# Side chain by side chain: a minibinder for segregation and condensation protein B

The target was segregation and condensation protein B: MFRANMKENLKNIIEGLLFVSERPISIKELAGVSNSLSIDVQKVLLELINEFQDRGLRIIRKGDYFHIVTASEIAKYIAIFLNQELKKELGQAALETLSIITYKQPVTRMEVEKIRGVNSDAILRTLQIKGLISEVGRKETPGKPILYGTTFEFLQYLGIESPDDLPKLSKDEEIKTDQTFKF

The starting binder was: MTEKERRQALRFVNRFLIKQFAGNFSDEEIAKAVDNVDDETLDEWSKYMSKVLDMQMEYYKLKKELNQ

Co-folded model of the target and the binder:
Amino acid sequence: MFRANMKENLKNIIEGLLFVSERPISIKELAGVSNSLSIDVQKVLLELINEFQDRGLRIIRKGDYFHIVTASEIAKYIAIFLNQELKKELGQAALETLSIITYKQPVTRMEVEKIRGVNSDAILRTLQIKGLISEVGRKETPGKPILYGTTFEFLQYLGIESPDDLPKLSKDEEIKTDQTFKF
Amino acid sequence: MTEKERRQALRFVNRFLIKQFAGNFSDEEIAKAVDNVDDETLDEWSKYMSKVLDMQMEYYKLKKELNQ
């Protein structure tokens, strides 16, 4: 592989680093990661700012820090789009999934899917967006999949301090009236 | 988790959700009502409680933003 193209690819590298970052990045950090001189990184950043000035994404500068953001001119459309995601209604499946997680937490997506018998990617994402479940850790198995649990806000709305305050599940139909009358 | 366990979990979560709106009823009355409904009624309640929960989470978020 011919390494002389690193100089010609620096702009693409910097653009990519800005895109994946959730926070503003300094010239120094960009130079370190890209193995480049700070002066070259600064030149590339100025070129990128100019190239992005008429797009839906912008590169903004604050001191020595740079960040990709959405253009202010399309903020209305971004707000509409995000509100549509937040306004997706919870249905019967959401409450069923939520009840499973409440009793089986901490639980992985695959464990939820095994119990439900259907793909649960979308419903888990919706429950997270609604603030009803959260990531509470990672399981110590290959892949270290995310573990889910109910949020404090959901438990507070249920009027309980812990999932353990809920009645115990029974495997047979001998659920007695006295168990039923206790919360 | 068996199917029976899943339905029981759903009933218990419904009990506590319904309690938030049935303030004049005792815990015993609510449990009796929830335990005695058929599966179709439980599914209908779950649909309604899901919507109520959704609205409450939106209200809670708004209240937090208004610093109240």
């Amino acid at each position: 592989m011919f390494r002389a193209n690193m100089k010609e690819n620096l702009k693409n590298i910097i653009e990519g680093l800005l895109f994946v970052s959730e926070r503003p990045i300094s010239i120094k950090e960009l130079a370190g990661v890209s193995n480049s001189l700070s002066i070259d990184v600064q030149k590339v950043l100025l070129e990128l700012i100019n190239e992005f000035q008429d797009r839906g994404l912008r590169i903004i500068r604050k001191g020595d820090y740079f960040h990709i953001v959405t253009a202010s001119e399309i903020a209305k459309y971004i707000a509409i789009f995000l509100n549509q995601e937040l306004k997706k209604e919870l249905g019967q499946a959401a409450l069923e999934t939520l009840s499973i997680i409440t009793y089986k937490q901490p639980v992985t997506r695959m464990e939820v899917e095994k119990i439900r018998g259907v793909n649960s990617d979308a419903i888990l994402r919706t429950l997270q967006i609604k603030g009803l479940i959260s990531e509470v850790g990672r399981k110590e198995t290959p892949g270290k999949p995310i573990l889910y649990g109910t949020t404090f806000e959901f438990l507070q709305y249920l009027g309980i301090e812990s999932p353990d305050d809920l009645p115990k599940l029974s495997k047979d139909e001998e659920i007695k009236t006295d168990q039923t009358f206790k919360f | 988790m068996t199917e029976k366990e899943r339905r029981q979990a759903l009933r218990f979560v419904n009990r506590f959700l319904i309690k938030q709106f049935a303030g004049n009823f005792s815990d015993e009355e609510i449990a009796k009502a929830v335990d005695n409904v058929d599966d179709e009624t439980l599914d209908e309640w779950s649909k309604y409680m899901s919507k109520v929960l959704d609205m409450q989470m939106e209200y809670y978020k708004l209240k937090k933003e208004l610093n109240q």

All structures and binding changes described here were predicted by a computational model, not measured.

## Helix 1 and the middle of helix 3

The first step put lysine in place of the binder's Arg6 and tyrosine in place of Leu17, and predicted binding was far weaker than for the parent, meaning the best design so far. Both positions lay on helix 1, where Arg6 had rested against the target's Ile100 and Ile115, and Leu17 against its Leu95, Tyr157 and Leu158. The variant could not be placed reliably on the target and was dropped. Tyrosine may have crowded a site suited to leucine, but either substitution could have been responsible.

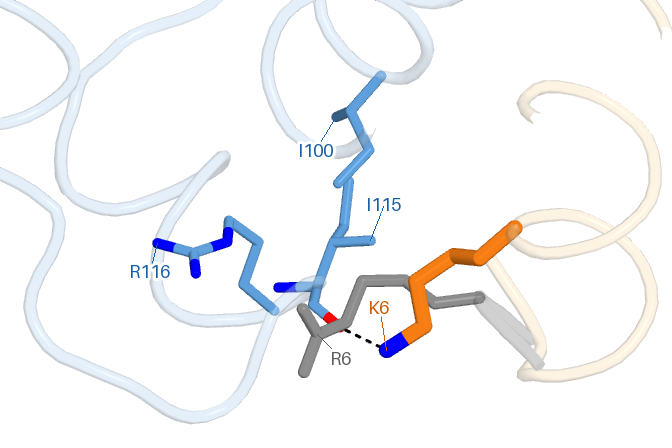
Lysine in place of Arg6, with the old side chain gray, the new one orange, and the target's Ile100, Ile115 and Arg116 blue. Dashes in these pictures mark polar contacts in a single prediction; the discussion ignores those that don't recur across predictions.

Next came isoleucine in place of Phe12 and threonine in place of Ser46. The predicted call was enhanced binding, and both were kept. Ile12 held on to the target's Tyr103 and Pro167 but gave up Leu169. On helix 3, Thr46 settled against the target's Gln92 and Leu95, which serine had only grazed. Threonine's extra methyl group plausibly filled a gap, though the two substitutions were not separated.

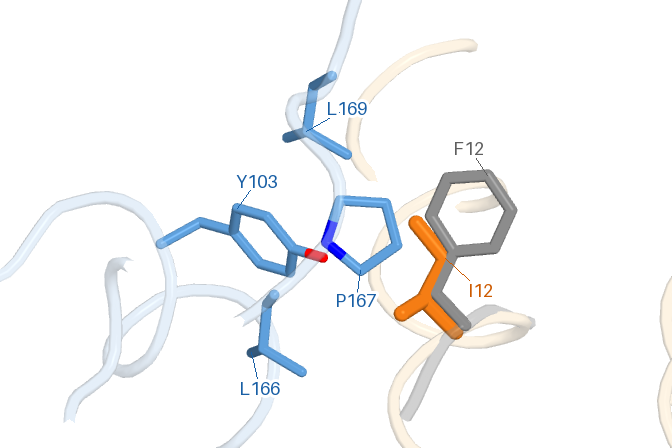
Isoleucine in place of Phe12, with the old binder overlaid on the new pose near the target's Tyr103, Pro167 and Leu169.

## The ends of the chain

Scoring of phenylalanine in place of Leu66 put it about level with the parent in predicted binding. Neither side chain made lasting contact with the target from this far end of helix 3, so the ring apparently had nothing to grip. Leucine stayed.

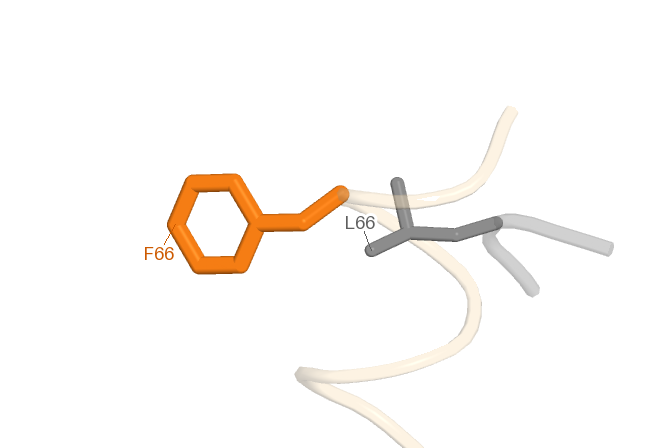
Phenylalanine in place of Leu66, with the old binder overlaid on the new pose and no target residue near enough to draw.

Judged against the parent, leucine in place of Met1 diminished modelled binding and was set aside. Methionine had touched the target's Ile100, Lys104 and Ile115, whereas leucine missed Ile100. The longer, unbranched side chain probably reached across this patch more easily.

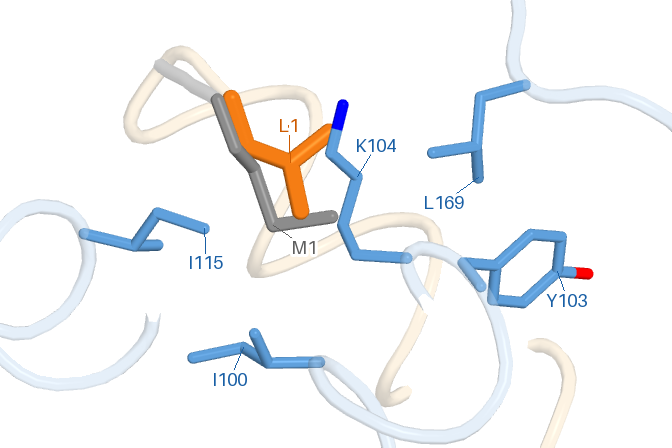
Leucine in place of Met1, beside the target's Ile100, Lys104 and Ile115.

## Along helix 1, with partners elsewhere

With proline in place of Leu17, computed binding was far weaker, so leucine remained. Leucine had nestled among the target's Leu95, Tyr157 and Leu158, while the variant had no dependable bound arrangement. Proline lacks the backbone NH that a helix uses for hydrogen bonding, so it likely distorted helix 1 as well as removing a hydrophobic anchor.

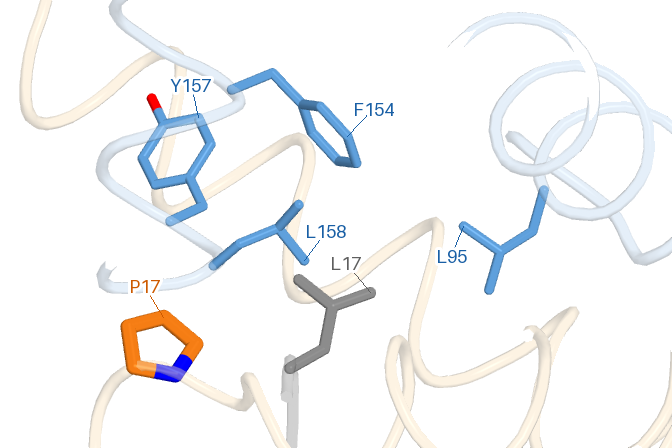
Proline in place of Leu17, overlaid on the parent's pose by the target's Leu95, Phe154, Tyr157 and Leu158.

For phenylalanine in place of Arg15, the prediction was enhanced binding, making this the new parent. Arginine had only brushed the target's Pro167, but the ring lay against its Phe181 and Phe183. The binder's Gln8 and Ile12 also picked up Phe183, and its Ala31 reached Phe181, although Leu17 lost the target's Tyr157. An aromatic side chain seemed a better partner than a charged one for the two rings in the target's tail.

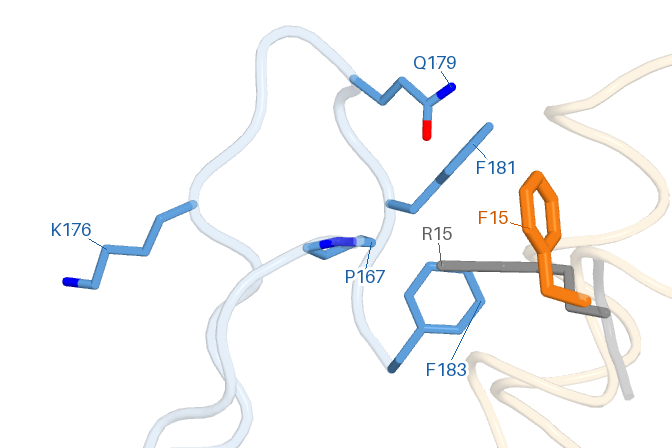
Phenylalanine in place of Arg15, with the target's Pro167, Phe181 and Phe183.

Glutamate in place of Gln8, together with lysine in place of Thr46, ranked far below the parent in predicted binding. Gln8 had touched the target's Leu169 and Phe183 and hydrogen-bonded to its Ser170 backbone, while Thr46 had leaned on its Gln92 and Leu95. Charges may have been costly at these closely packed sites, but no trustworthy complex emerged to show how. Neither substitution was kept.

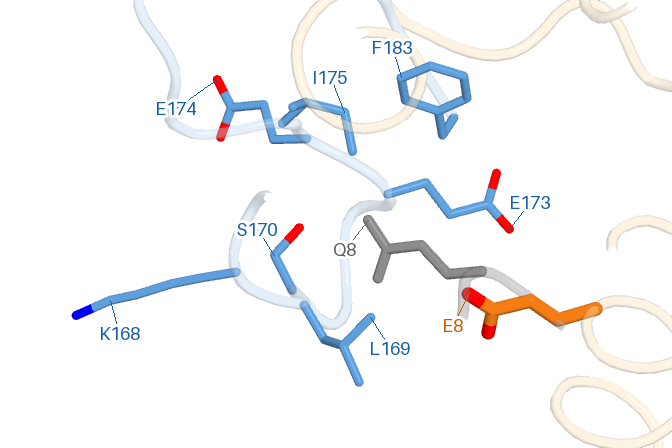
Glutamate in place of Gln8, overlaid on the parent's pose near the target's Leu169, Ser170 and Phe183.

Compared with the parent, phenylalanine in place of Ile12 and glutamine in place of Phe21 diminished predicted binding, and both were discarded. The restored Phe12 gained the target's Leu169 and Phe181 but lost Phe183, as did the binder's Gln8. Gln21 hydrogen-bonded to the target's Tyr157, which Phe21 had scarcely reached. This mix of gains and losses did not clearly explain the decline.

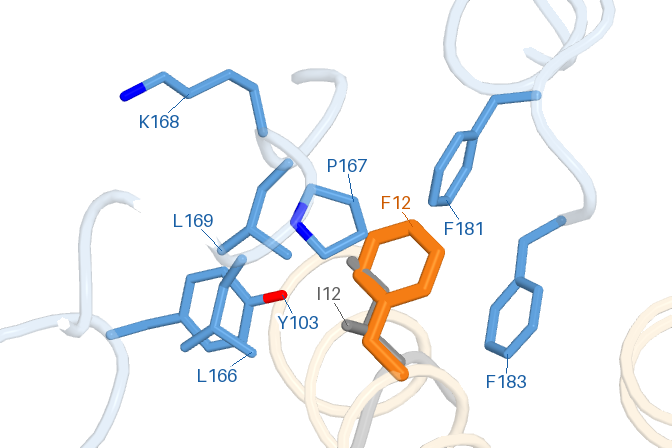
Phenylalanine in place of Ile12, among the target's Tyr103, Pro167, Leu169, Phe181 and Phe183.

With leucine in place of Ala9 and lysine in place of Tyr60, binding was expected to be far weaker, and the parent stood. Ala9 had tucked against the target's Ser99, Tyr103 and Leu169, and Tyr60, on helix 3, against its Tyr157. The model found no convincing fit for the variant. Leucine may have been too large for alanine's niche, though losing the tyrosine ring could also have mattered.

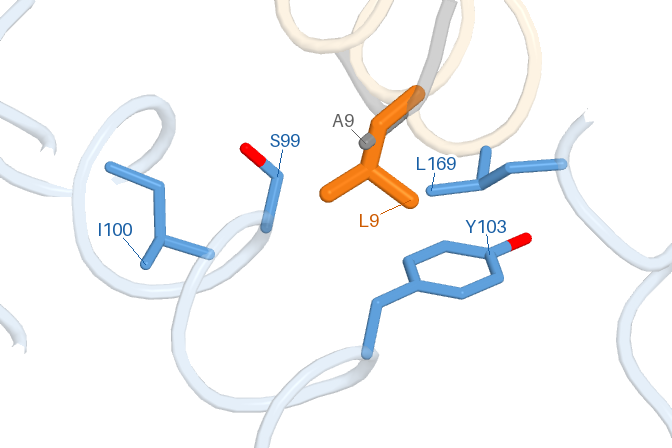
Leucine in place of Ala9, overlaid on the parent's pose by the target's Ser99, Ile100, Tyr103 and Leu169.

## The face of helix 3 and the target's tail

The next step tried alanine in place of Ser50. The predicted call was stronger binding, and alanine was carried forward. Both residues sat against the target's Leu90, Gly91 and Leu95. Serine's hydrogen bond to the Gly91 backbone disappeared, while the binder's Gln8 gained one to the target's Ser170. Alanine favors helices and suits leucine neighbors, which may have outweighed the lost bond.

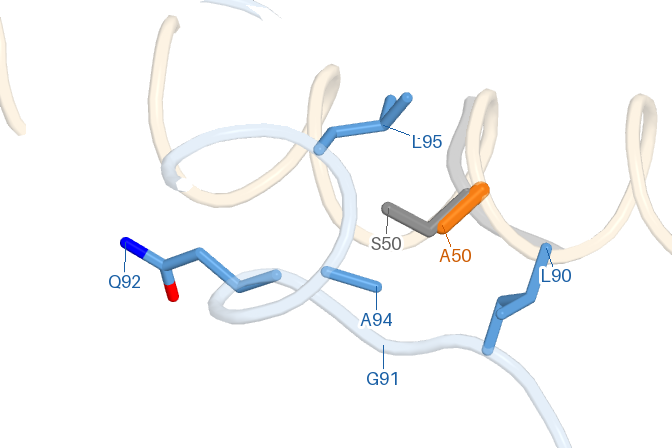
Alanine in place of Ser50, beside the target's Leu90, Gly91 and Leu95.

Scoring of leucine in place of Phe15 with isoleucine in place of Leu53 put predicted binding below the parent's, so neither was adopted. Ile53 kept the target's Leu90 and Tyr157 and added Leu132, but Leu15 let go of the target's Phe181 and Phe183. Losing that aromatic cluster was a plausible cause, although isoleucine's branching near the backbone might also have strained helix 3.

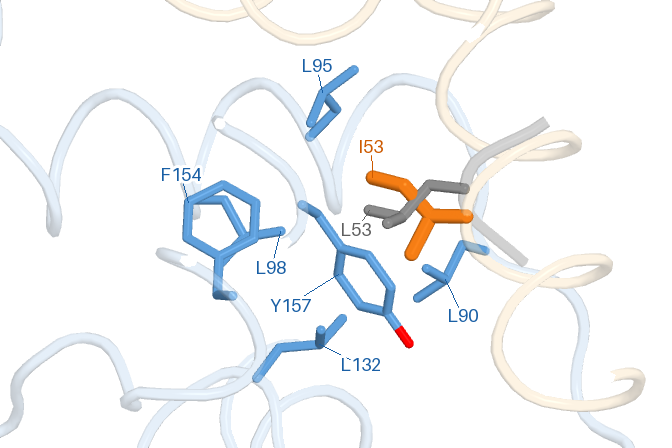
Isoleucine in place of Leu53, with the target's Leu90, Leu132 and Tyr157.

Judged against the same parent, tryptophan in place of Leu53 greatly diminished computed binding and was rejected. Leucine had contacted the target's Leu90 and Tyr157. Tryptophan kept Tyr157 and traded Leu90 for Leu95, Leu132 and Phe154, but the binder shifted. Its Asp54 lost a hydrogen bond to the target's Leu90 backbone, and its Gln8 lost one to the target's Ser170. The bulky ring probably made room for itself at the expense of the wider interface.

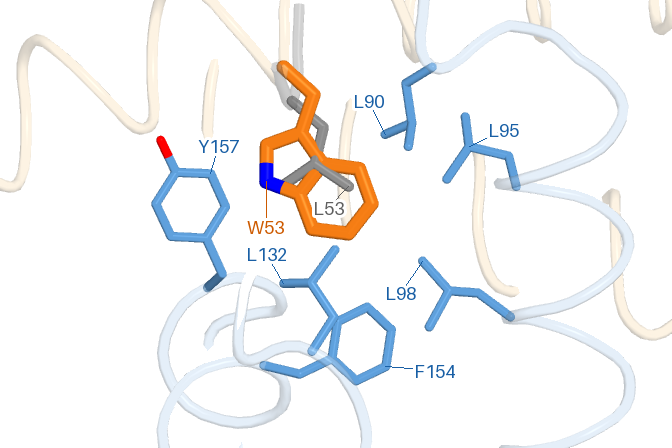
Tryptophan in place of Leu53, among the target's Leu90, Leu95, Leu132, Phe154 and Tyr157.

## From helix 2 through the loop to helix 3

With glutamate in place of Asp27 and methionine in place of Ala31, modelled binding was about the same, and the parent was retained. Glu27 lost aspartate's faint touch on the target's Phe181, while Met31 exchanged Phe181 for Phe183. These helix 2 substitutions appeared merely to reshuffle contacts at the edge.

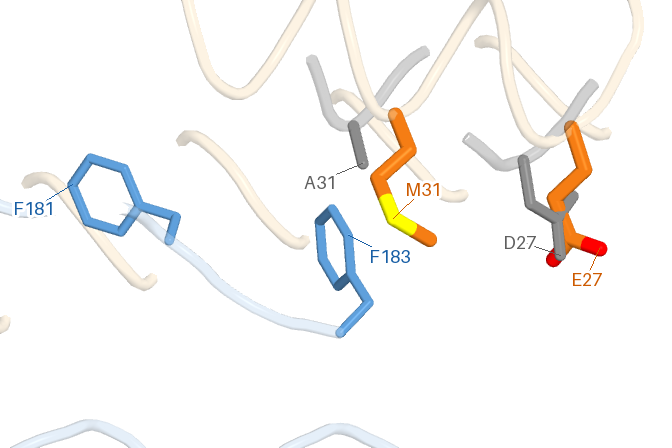
Methionine in place of Ala31 and glutamate in place of Asp27, near the target's Phe181 and Phe183.

Then came isoleucine in place of Val37 and leucine in place of Gln56. The prediction was enhanced binding, and both entered the parent. Loop position 37 had no persistent target contact before or after. Leu56 pressed against the target's Tyr157, which glutamine had only skimmed, and the binder's Gln20 also gained contact with that ring. Better hydrophobic cover for Tyr157 was a plausible explanation, but Ile37 could have helped within the binder's own fold.

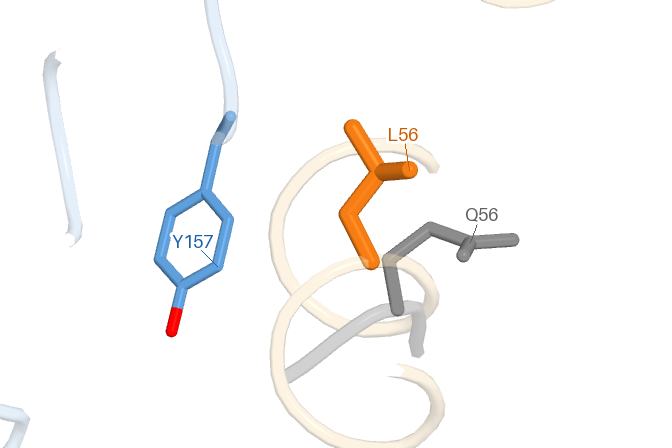
Leucine in place of Gln56, beside the target's Tyr157.

Glycine in place of Thr46 scored far below the parent in predicted binding, so threonine stayed. Glycine hardly reached the target's Gln92 and Leu95, threonine's two partners. The binder's Leu17 also lost Leu95, and its Asp43 lost a hydrogen bond to Gln92. A new salt bridge from the binder's Lys51 to the target's Glu89 did not make up the difference. Glycine likely left a hole and loosened the helix.

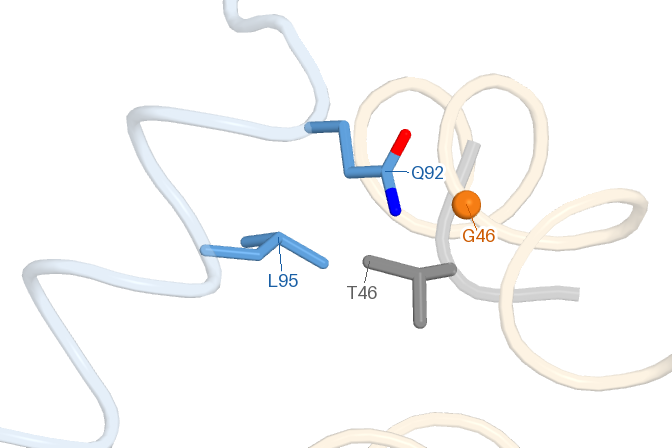
Glycine in place of Thr46, facing the target's Gln92 and Leu95.

## The whole interface

The best design carried Ile12, Phe15, Ile37, Thr46, Ala50 and Leu56. It was predicted to bind far better than the starting binder, with a confidently modelled interface.

Its sequence was: MTEKERRQALRIVNFFLIKQFAGNFSDEEIAKAVDNIDDETLDEWTKYMAKVLDMLMEYYKLKKELNQ

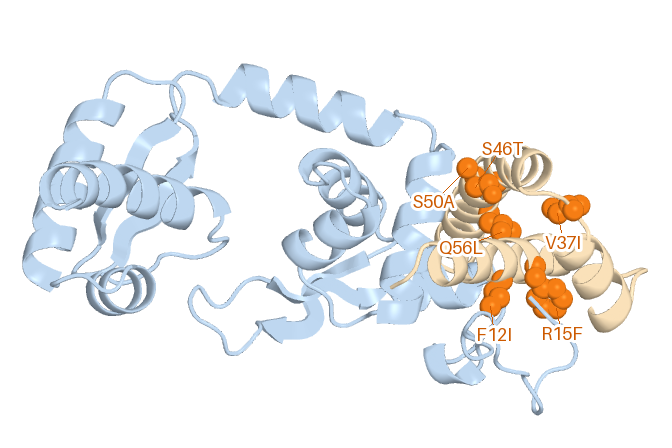
The final complex, with the target pale blue, the binder pale orange and the side chains that differ from the start as orange spheres.

## What this target wanted

The predictions favored a largely hydrophobic face on binder helices 1 and 3, with side chains sized to fit. On helix 1, that meant an aromatic ring at position 15 for the target's Phe181 and Phe183, and leucine at 17 for its Leu95 and Leu158. Just before the helix, methionine did better than leucine at position 1. The binder's Phe16 lay in another hydrophobic patch but was never varied.

On helix 3, they favored compact threonine at 46 and alanine at 50 against the target's stretch from Leu90 to Leu95, with medium-sized leucine at 53. Across the two helices, neutral Gln8, small Ala9, aliphatic Ile12 and Leu56, and aromatic Tyr60 had support only from paired substitutions.

The clearest things to avoid were proline at 17, glycine at 46 and tryptophan at 53. Less certainly, the predictions disfavored new charges at 8, 46 or 60 and extra bulk at 9 or 17. Additional contacts were not enough when the surrounding fit suffered.